A phenylalanine on a helix, with histidines and a leucine nearby, marks this site on a methyltransferase type 11 domain-containing protein from Lysobacter. Strands and loops supply the rest of the surface.

Target sequence: MIEHVPDLVGFLHHCDTLLREGRVLSLAVPDQRYCFDRLRALTGLSQLIDAHLQGRRNHSPGQVADYFLNVVKLDGRIAWDAALAAGRSLSSVEFVHTVQDANTGMDAVRKHDAYLDIHAWCFTPSWFRLLLDDLNRLGLVALRERSFSATQGHEFYIALSRDGAGPDRDRLALMREAETEIAACAL

Starting minibinder, 69 residues: MKYVAKRKGNKVKVYPEDSDPKDKDYVEFILKKDEDTGLYYLSNAKYYYKNGKKISSIDVSSSRVDLDI

Here is the predicted structure of the unmutated complex.
């Protein structure tokens, strides 16, 4: 869900408005390593902040082009797991779409403000934990990590609340873990 | 910014405190009940904005968002 919203910070504000005191928001988040986002760049903190502060209500032409150009399949699947990825290489994946699909999608946004239901955002577990903690440190999000569950299949899980303690890692540790997450994945 | 949430059945409208929801400048969340837990989750978010009559809707049912409300 959150990977599709144009303004993730705004979405978290809307969810926070619904939460009563001591209540939690639970997210299942795609792990970029085990889905069609495998070859896409990690989402930058600046992208999330700018989408929110600029009041973005749609995906940009660039996000649409990046999505269509770069999403891949493994054995005909758009989602998999660590077991299927094991022993594989870049030669094992195929692109899902064409350059023409990327151009058509980008033009639909530029010319008609069309909504295309893409993955706007790409995360690994430690990278997402870092982004969320930084958004909280910057005062952009009131919710904090209450609990975290490592990836099972192609999704990891995080519970958020206003009274959450945050991650049990400092920023530099989360950055190192995120680098290890990407580097350890053969595919 | 401060938001107001107004629930009507299984729908919740969320909008800025100083705005008028009649101007179609809000988000509408669709709640569904989990029959196993009795708790609610978001199944859809529909975004509405004033820039003419264009309505955008995002289907959020692909990855569940659980709210303890």
């Amino acid at each position: 869900m959150i990977e599709h919203v144009p303004d993730l910070v705004g979405f978290l504000h809307h969810c926070d408005t619904l939460l009563r005191e001591g209540r939690v928001l639970s997210l299942a988040v795609p792990d970029q390593r085990y889905c069609f986002d495998r070859l896409r760049a990690l989402t930058g903190l600046s992208q999330l902040i700018d989408a929110h502060l600029q009041g973005r209500r749609n995906h940009s032409p660039g996000q649409v082009a990046d999505y269509f150009l770069n999403v891949v399949k493994l054995d005909g699947r758009i989602a998999w797991d660590a077991a299927l990825a094991a022993g594989r290489s870049l030669s094992s994946v195929e692109f899902v779409h064409t350059v023409q699909d990327a151009n058509t999608g980008m033009d639909a946004v530029r010319k008609h403000d069309a909504y295309l239901d893409i993955h706007a955002w790409c995360f690994t577990p430690s990278w997402f934990r870092l982004l969320l903690d930084d958004l909280n440190r910057l005062g952009l999000v009131a919710l904090r990590e209450r609990s975290f569950s490592a990836t099972q299949g192609h999704e990891f899980y995080i519970a958020l609340s206003r009274d959450g303690a945050g991650p049990d890692r400092d920023r530099l540790a989360l950055m190192r873990e995120a680098e290890t997450e990407i580097a350890a994945c053969a595919l | 910014m401060k938001y107001v949430a107004k629930r009507k059945g299984n729908k919740v409208k969320v909008y800025p405190e100083d705005s008028d929801p009649k101007d179609k400048d809000y988000v509408e969340f669709i709640l569904k009940k989990d029959e196993d837990t009795g708790l609610y989750y978001l199944s859809n978010a529909k975004y509405y904005y004033k820039n003419g009559k264009k309505i955008s809707s995002i289907d959020v049912s692909s990855s569940r968002v659980d709210l303890d409300i």

All structures and binding effects described here are computed, and none has been measured.

At the start, binder Y3, V14, V27 and F29 lie against the helix bearing target F11 and H14, while the binder's tail runs along target residues R23 to L27. Every edit is made in the binder, and each mutant is compared with the baseline, the best design so far.

## Positions 30 and 39

Binder I30 and L39 sit on strands 3 and 4, with no lasting target contact. Is I30→E + L39→E predicted to strengthen or weaken binding?

It is predicted to weaken it. Neither glutamate engages the target, and the pose shifts, separating binder I58 from target Y115 and binder L42 from target F11. Replacing hydrophobic side chains with charges may disturb the binder's own sheet.

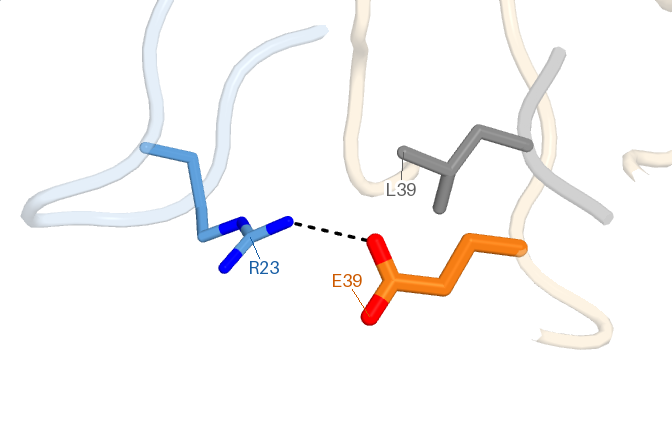
L39→E near target R23, with the old side chain gray, the new one orange and target residues blue. Throughout, dashed lines are the polar contacts of just the one model drawn; some don't hold up in repeat predictions, and the text doesn't count them.

## Positions 58 and 69

Binder I58, on strand 5, rests against target Y115, and the terminal I69 against target L18. What does I58→S + I69→T do to predicted binding?

It weakens it greatly. The serine hydrogen-bonds to target D117, the threonine finds no steady partner, and in the shifted pose binder V65 leaves target M1, F11 and L27. Polar bonding apparently cannot repay the lost hydrophobic contact, though the edits' shares are unknown.

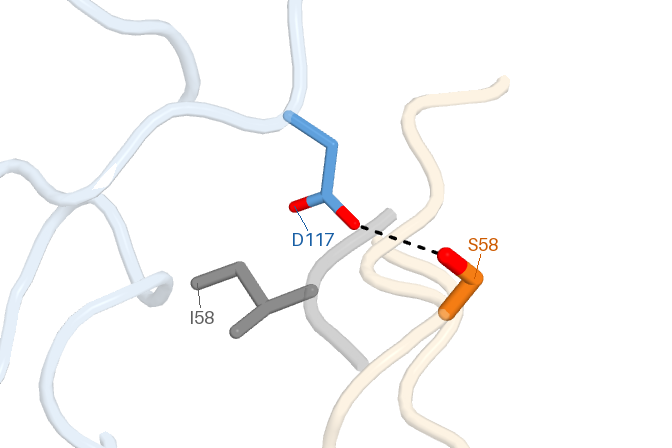
I58→S and target D117, with the old binder laid onto the new pose.

## Positions 62 and 63

Binder S62, in a loop, grazes target M1, E3 and H4. S63, on strand 6, touches target M1 and hydrogen-bonds to its backbone. Would one expect S62→G + S63→T to bind less well than the baseline?

No, better binding is expected, and both edits are kept. The pose shifts: G62 pairs backbones with target A28, and T63 nestles against target F11 and L27. Glycine's flexibility may allow the pairing, while threonine favors strands and adds a methyl group. Neither is tested alone.

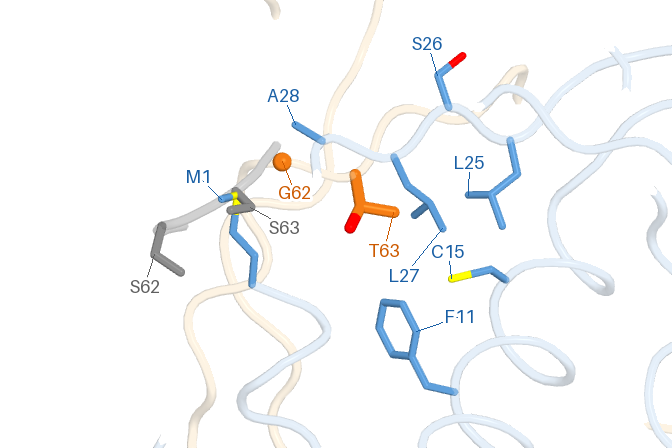
S62→G + S63→T amid target M1, F11, L27 and A28, with the old binder laid onto the new pose.

## Position 29

Binder F29, on strand 3, meets target F11, H14 and L18. Is F29→W a favorable change?

No, it is predicted to be strongly unfavorable. Tryptophan keeps target F11 and H14 but loses L18, and binder T63 comes away from target F11. The larger ring probably fits poorly and displaces its neighbors.

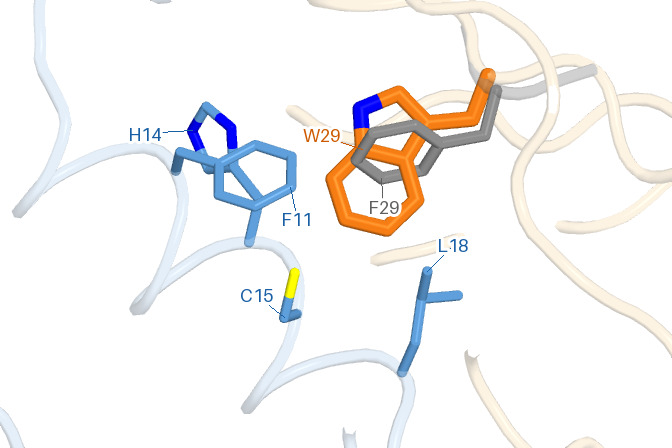
F29→W with target F11, H14, C15 and L18.

## Positions 64 and 69

Binder R64, on strand 6, pairs backbones with target S26, and I69 now only brushes target L18. Say we make R64→K + I69→V: gain, loss or no real change?

The prediction is a loss. Lysine preserves the backbone bond, valine has no stable contact, and binder V12 picks up target L18. These small differences do not clearly explain the result.

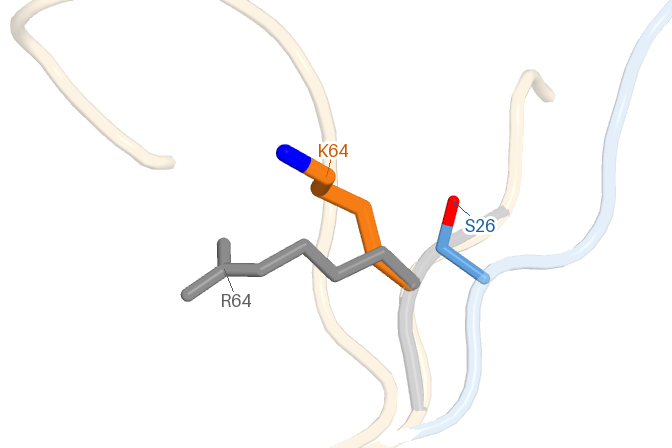
R64→K beside target S26.

## Position 29

Does F29→R, replacing the ring that lies against target F11, H14 and L18, make the binder less effective?

Yes, it is predicted to be far less effective. No reliable pose emerges, so there are no new contacts to interpret. Burying a charge in this largely nonpolar patch is likely costly. Together with the tryptophan result, this suggests that both size and chemistry matter here.

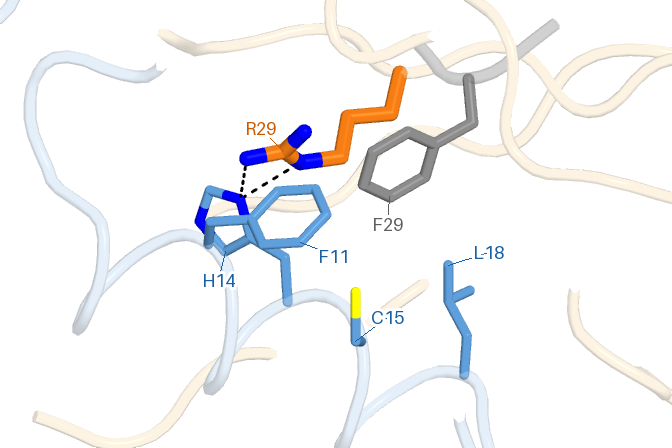
F29→R with target F11, H14, C15 and L18.

## Positions 58 and 66

Binder I58 now touches target H4, V5, P6 and Y115. In the tail, D66 lies against target R23 and bonds to the backbones of target R20 and V24. Is I58→L + D66→E expected to strengthen or weaken binding?

It is predicted to weaken it. Leucine retains only target V5 and Y115, and glutamate keeps target R23 and V24 but loses the bond to R20. Both edits conserve chemistry, so altered shape is the likely cause, at either position.

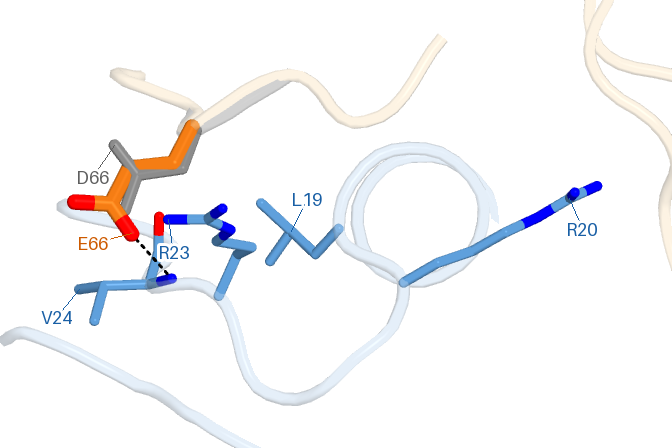
D66→E with target L19, R20, R23 and V24.

## Positions 49 and 64

Binder Y49, on strand 4, makes glancing contact with target R57, and R64 bonds to the backbone of target S26. What does Y49→L + R64→K do?

It weakens predicted binding. Leucine has no steady target contact, while lysine keeps the backbone bond. Binder D66 gains a salt bridge to target R23, evidently without making up the difference. The contacts do not reveal which edit is responsible.

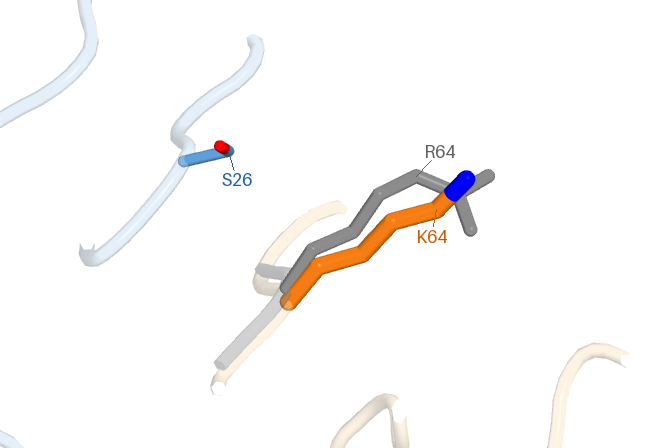
R64→K next to target S26.

## Position 25

Binder D25, in a loop, forms a salt bridge with target R57. Is weaker binding expected from D25→L?

No, stronger binding is predicted, and the edit joins the baseline. Leucine only skims target R57, and binder L42 loses target L18, so the contacts offer little explanation. Possibly the salt bridge was worth little, since pairing charges means stripping water from both.

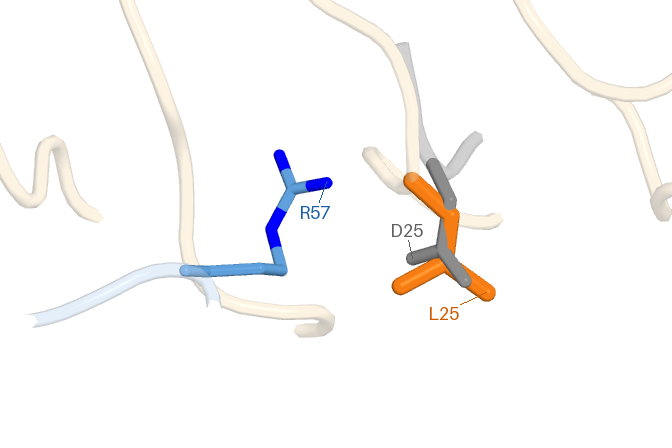
D25→L beside target R57.

## Positions 56 and 64

Binder S56, on strand 5, touches target Y115, and R64 pairs with target S26. Is S56→Y + R64→K a favorable change?

No, the prediction is very unfavorable. Lysine keeps its backbone bond, and tyrosine reaches target P6, R57 and Y115. However, binder I58 loses target Y115, and binder Y48 and Y49 lose hydrogen bonds to target R57 and D113, respectively. The bulky ring may gain its contacts at its neighbors' expense.

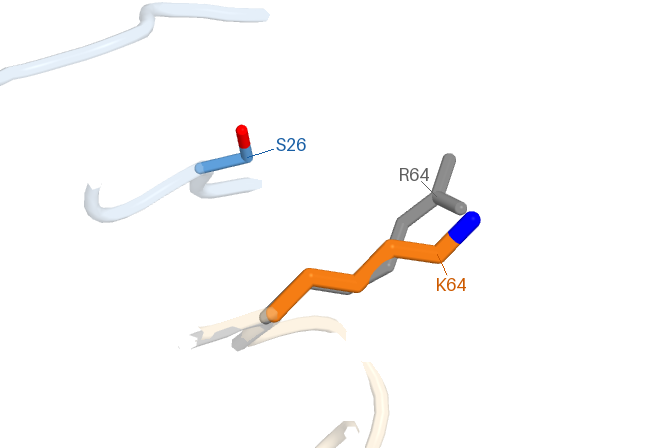
R64→K at target S26.

## Positions 56 and 58

Binder S56 and I58 share target Y115, and I58 also touches target H4 and V5. Say we introduce S56→Y + I58→V: does predicted binding gain, lose or hold steady?

It loses, by prediction. Tyrosine meets target P6 and Y115, but valine retains only target H4, and binder D59 loses its backbone bond to target M1. Added bulk at one position does not seem to replace lost reach at the other.

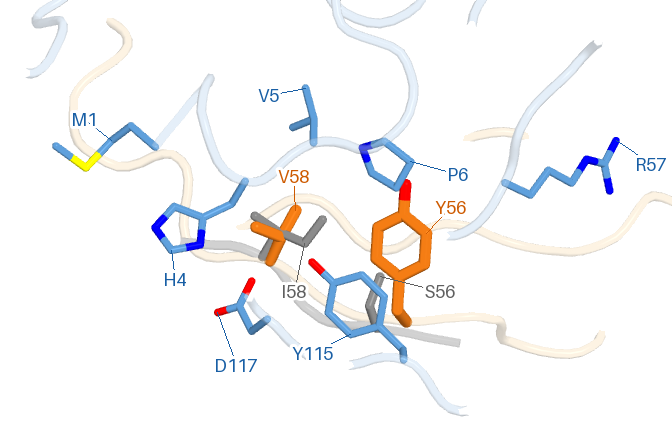
S56→Y + I58→V among target H4, V5, P6, R57 and Y115.

## Positions 22 and 49

Binder K22, in a loop, has no regular target partner. Y49 now touches and hydrogen-bonds to target D113. Does K22→E + Y49→L make the binder less effective?

Yes, it is predicted to be less effective. The glutamate also stays clear of the target, and leucine trades target D113 for N58. Losing tyrosine's hydroxyl is a plausible cause, although the charge reversal could contribute.

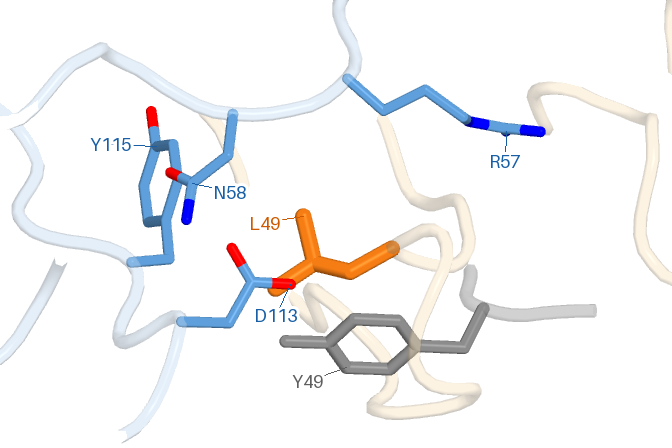
Y49→L with target R57, N58, D113 and Y115.

## Positions 56 and 58

Binder S56 adjoins target Y115, while I58 spans target H4, V5 and Y115. Is S56→P + I58→V predicted to strengthen or weaken binding?

It is predicted to weaken it sharply. Proline stays against target Y115, valine holds only target H4, and binder Y48 and D66 lose backbone bonds to target R57 and V24, respectively. Proline lacks an amide hydrogen and may distort strand 5, compounding valine's shorter reach.

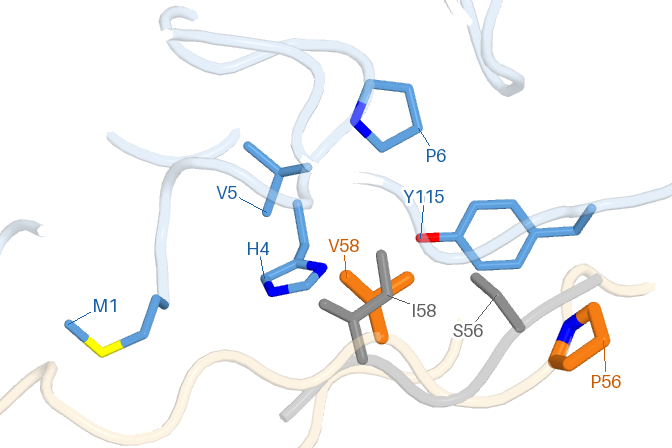
S56→P + I58→V with target M1, H4, V5, P6 and Y115.

## Position 64

Binder R64 pairs backbones with target S26. What does R64→K do on its own?

It weakens predicted binding. The backbone bond survives, so the contacts leave this unexplained. The edit may therefore account for some of the loss in the earlier mutants that carried it.

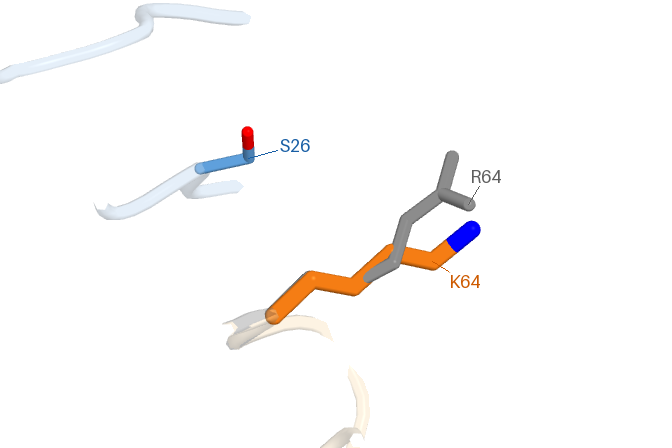
R64→K alongside target S26.

## Positions 24 and 64

Binder K24, in a loop, lies just within reach of target R57, and R64 bonds to target S26. Would one expect K24→V + R64→K to bind less well than the baseline?

No, better binding is expected, and both edits carry forward. Lysine keeps the backbone bond and valine makes no steady contact. Binder L25 and Y49 settle against target R57, although binder Y48 and Y49 give up hydrogen bonds. Since R64→K alone is unfavorable, the gain probably comes from K24→V, perhaps by removing a positive charge near the target's arginine.

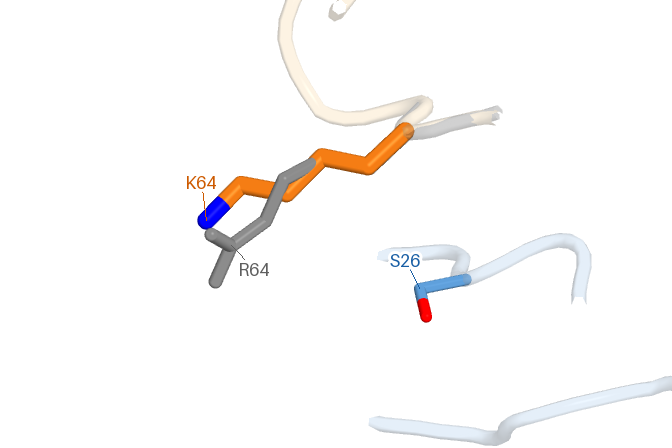
R64→K facing target S26.

## Position 58

Binder I58 rests on target H4, V5 and Y115. Is I58→V alone a favorable change?

No, it is predicted to be highly unfavorable. Valine keeps target H4 and V5 but loses Y115, suggesting that isoleucine's extra carbon is needed to span the patch. The loss is larger than with S56→Y on the previous baseline, so these effects may not simply add.

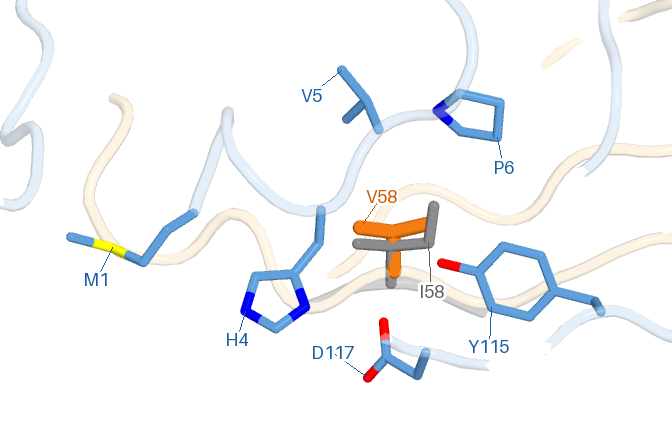
I58→V with target H4, V5, P6 and Y115.

## Positions 39 and 56

Binder L39 has no persistent target contact, and S56 touches target Y115. Say we make L39→M + S56→Y: gain, loss or no real change?

A large loss is predicted. Methionine just reaches target V24 and S26. Tyrosine contacts target P6, R57 and Y115 and hydrogen-bonds to the R57 backbone, while binder I55 loses that arginine. Every mutant with Y56 falls behind, which suggests crowding, though the edit is never tested alone.

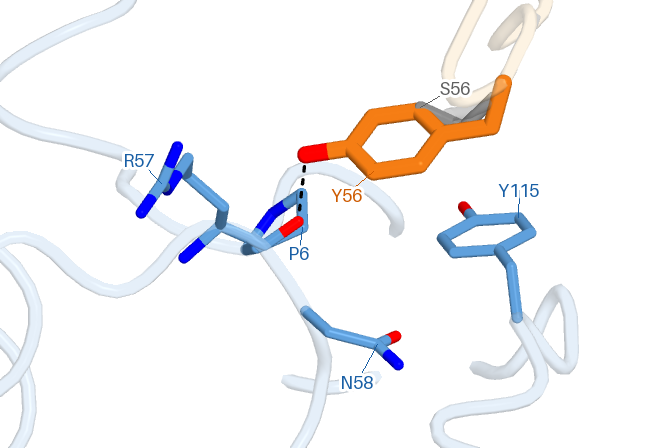
S56→Y with target P6, R57, N58 and Y115.

## What the target wants

The best design carries K24→V + D25→L + S62→G + S63→T + R64→K. It is predicted to bind far better than the start, with a confidently modelled interface.

Final sequence: MKYVAKRKGNKVKVYPEDSDPKDVLYVEFILKKDEDTGLYYLSNAKYYYKNGKKISSIDVSGTKVDLDI

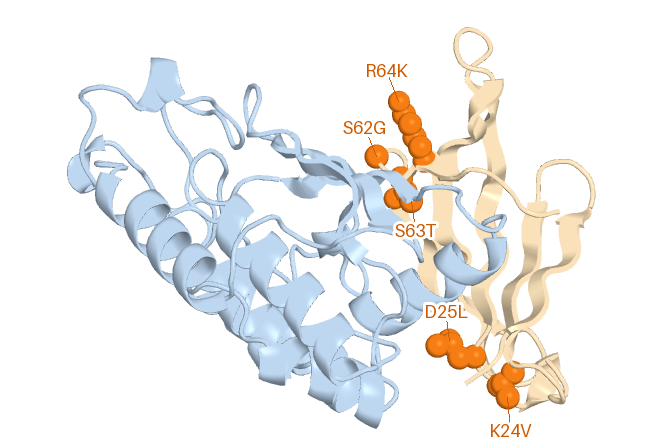
The final complex, with the target pale blue, the binder pale orange and side chains that differ from the start as orange spheres.

The predictions favor closely fitted hydrophobic side chains at two places. Binder F29 covers target F11, H14 and L18, with binder Y3, V14 and V27 along the same helix. Binder I58 spans target H4, V5 and Y115. Tryptophan or arginine at binder position 29, and valine at 58, are costly.

They also favor a backbone-paired edge, with binder G62, K64 and D66 bonding to target A28, S26 and V24, respectively, and binder T63 against target F11 and L27. The lysine comes along with a favorable partner edit, and arginine does better in the direct comparison.

Near target R57, the predictions prefer uncharged binder residues, valine at 24 and leucine at 25. On the weaker evidence of paired edits, they favor keeping binder Y49 and the small S56, and avoiding tyrosine or proline at 56 and glutamates at 30 and 39.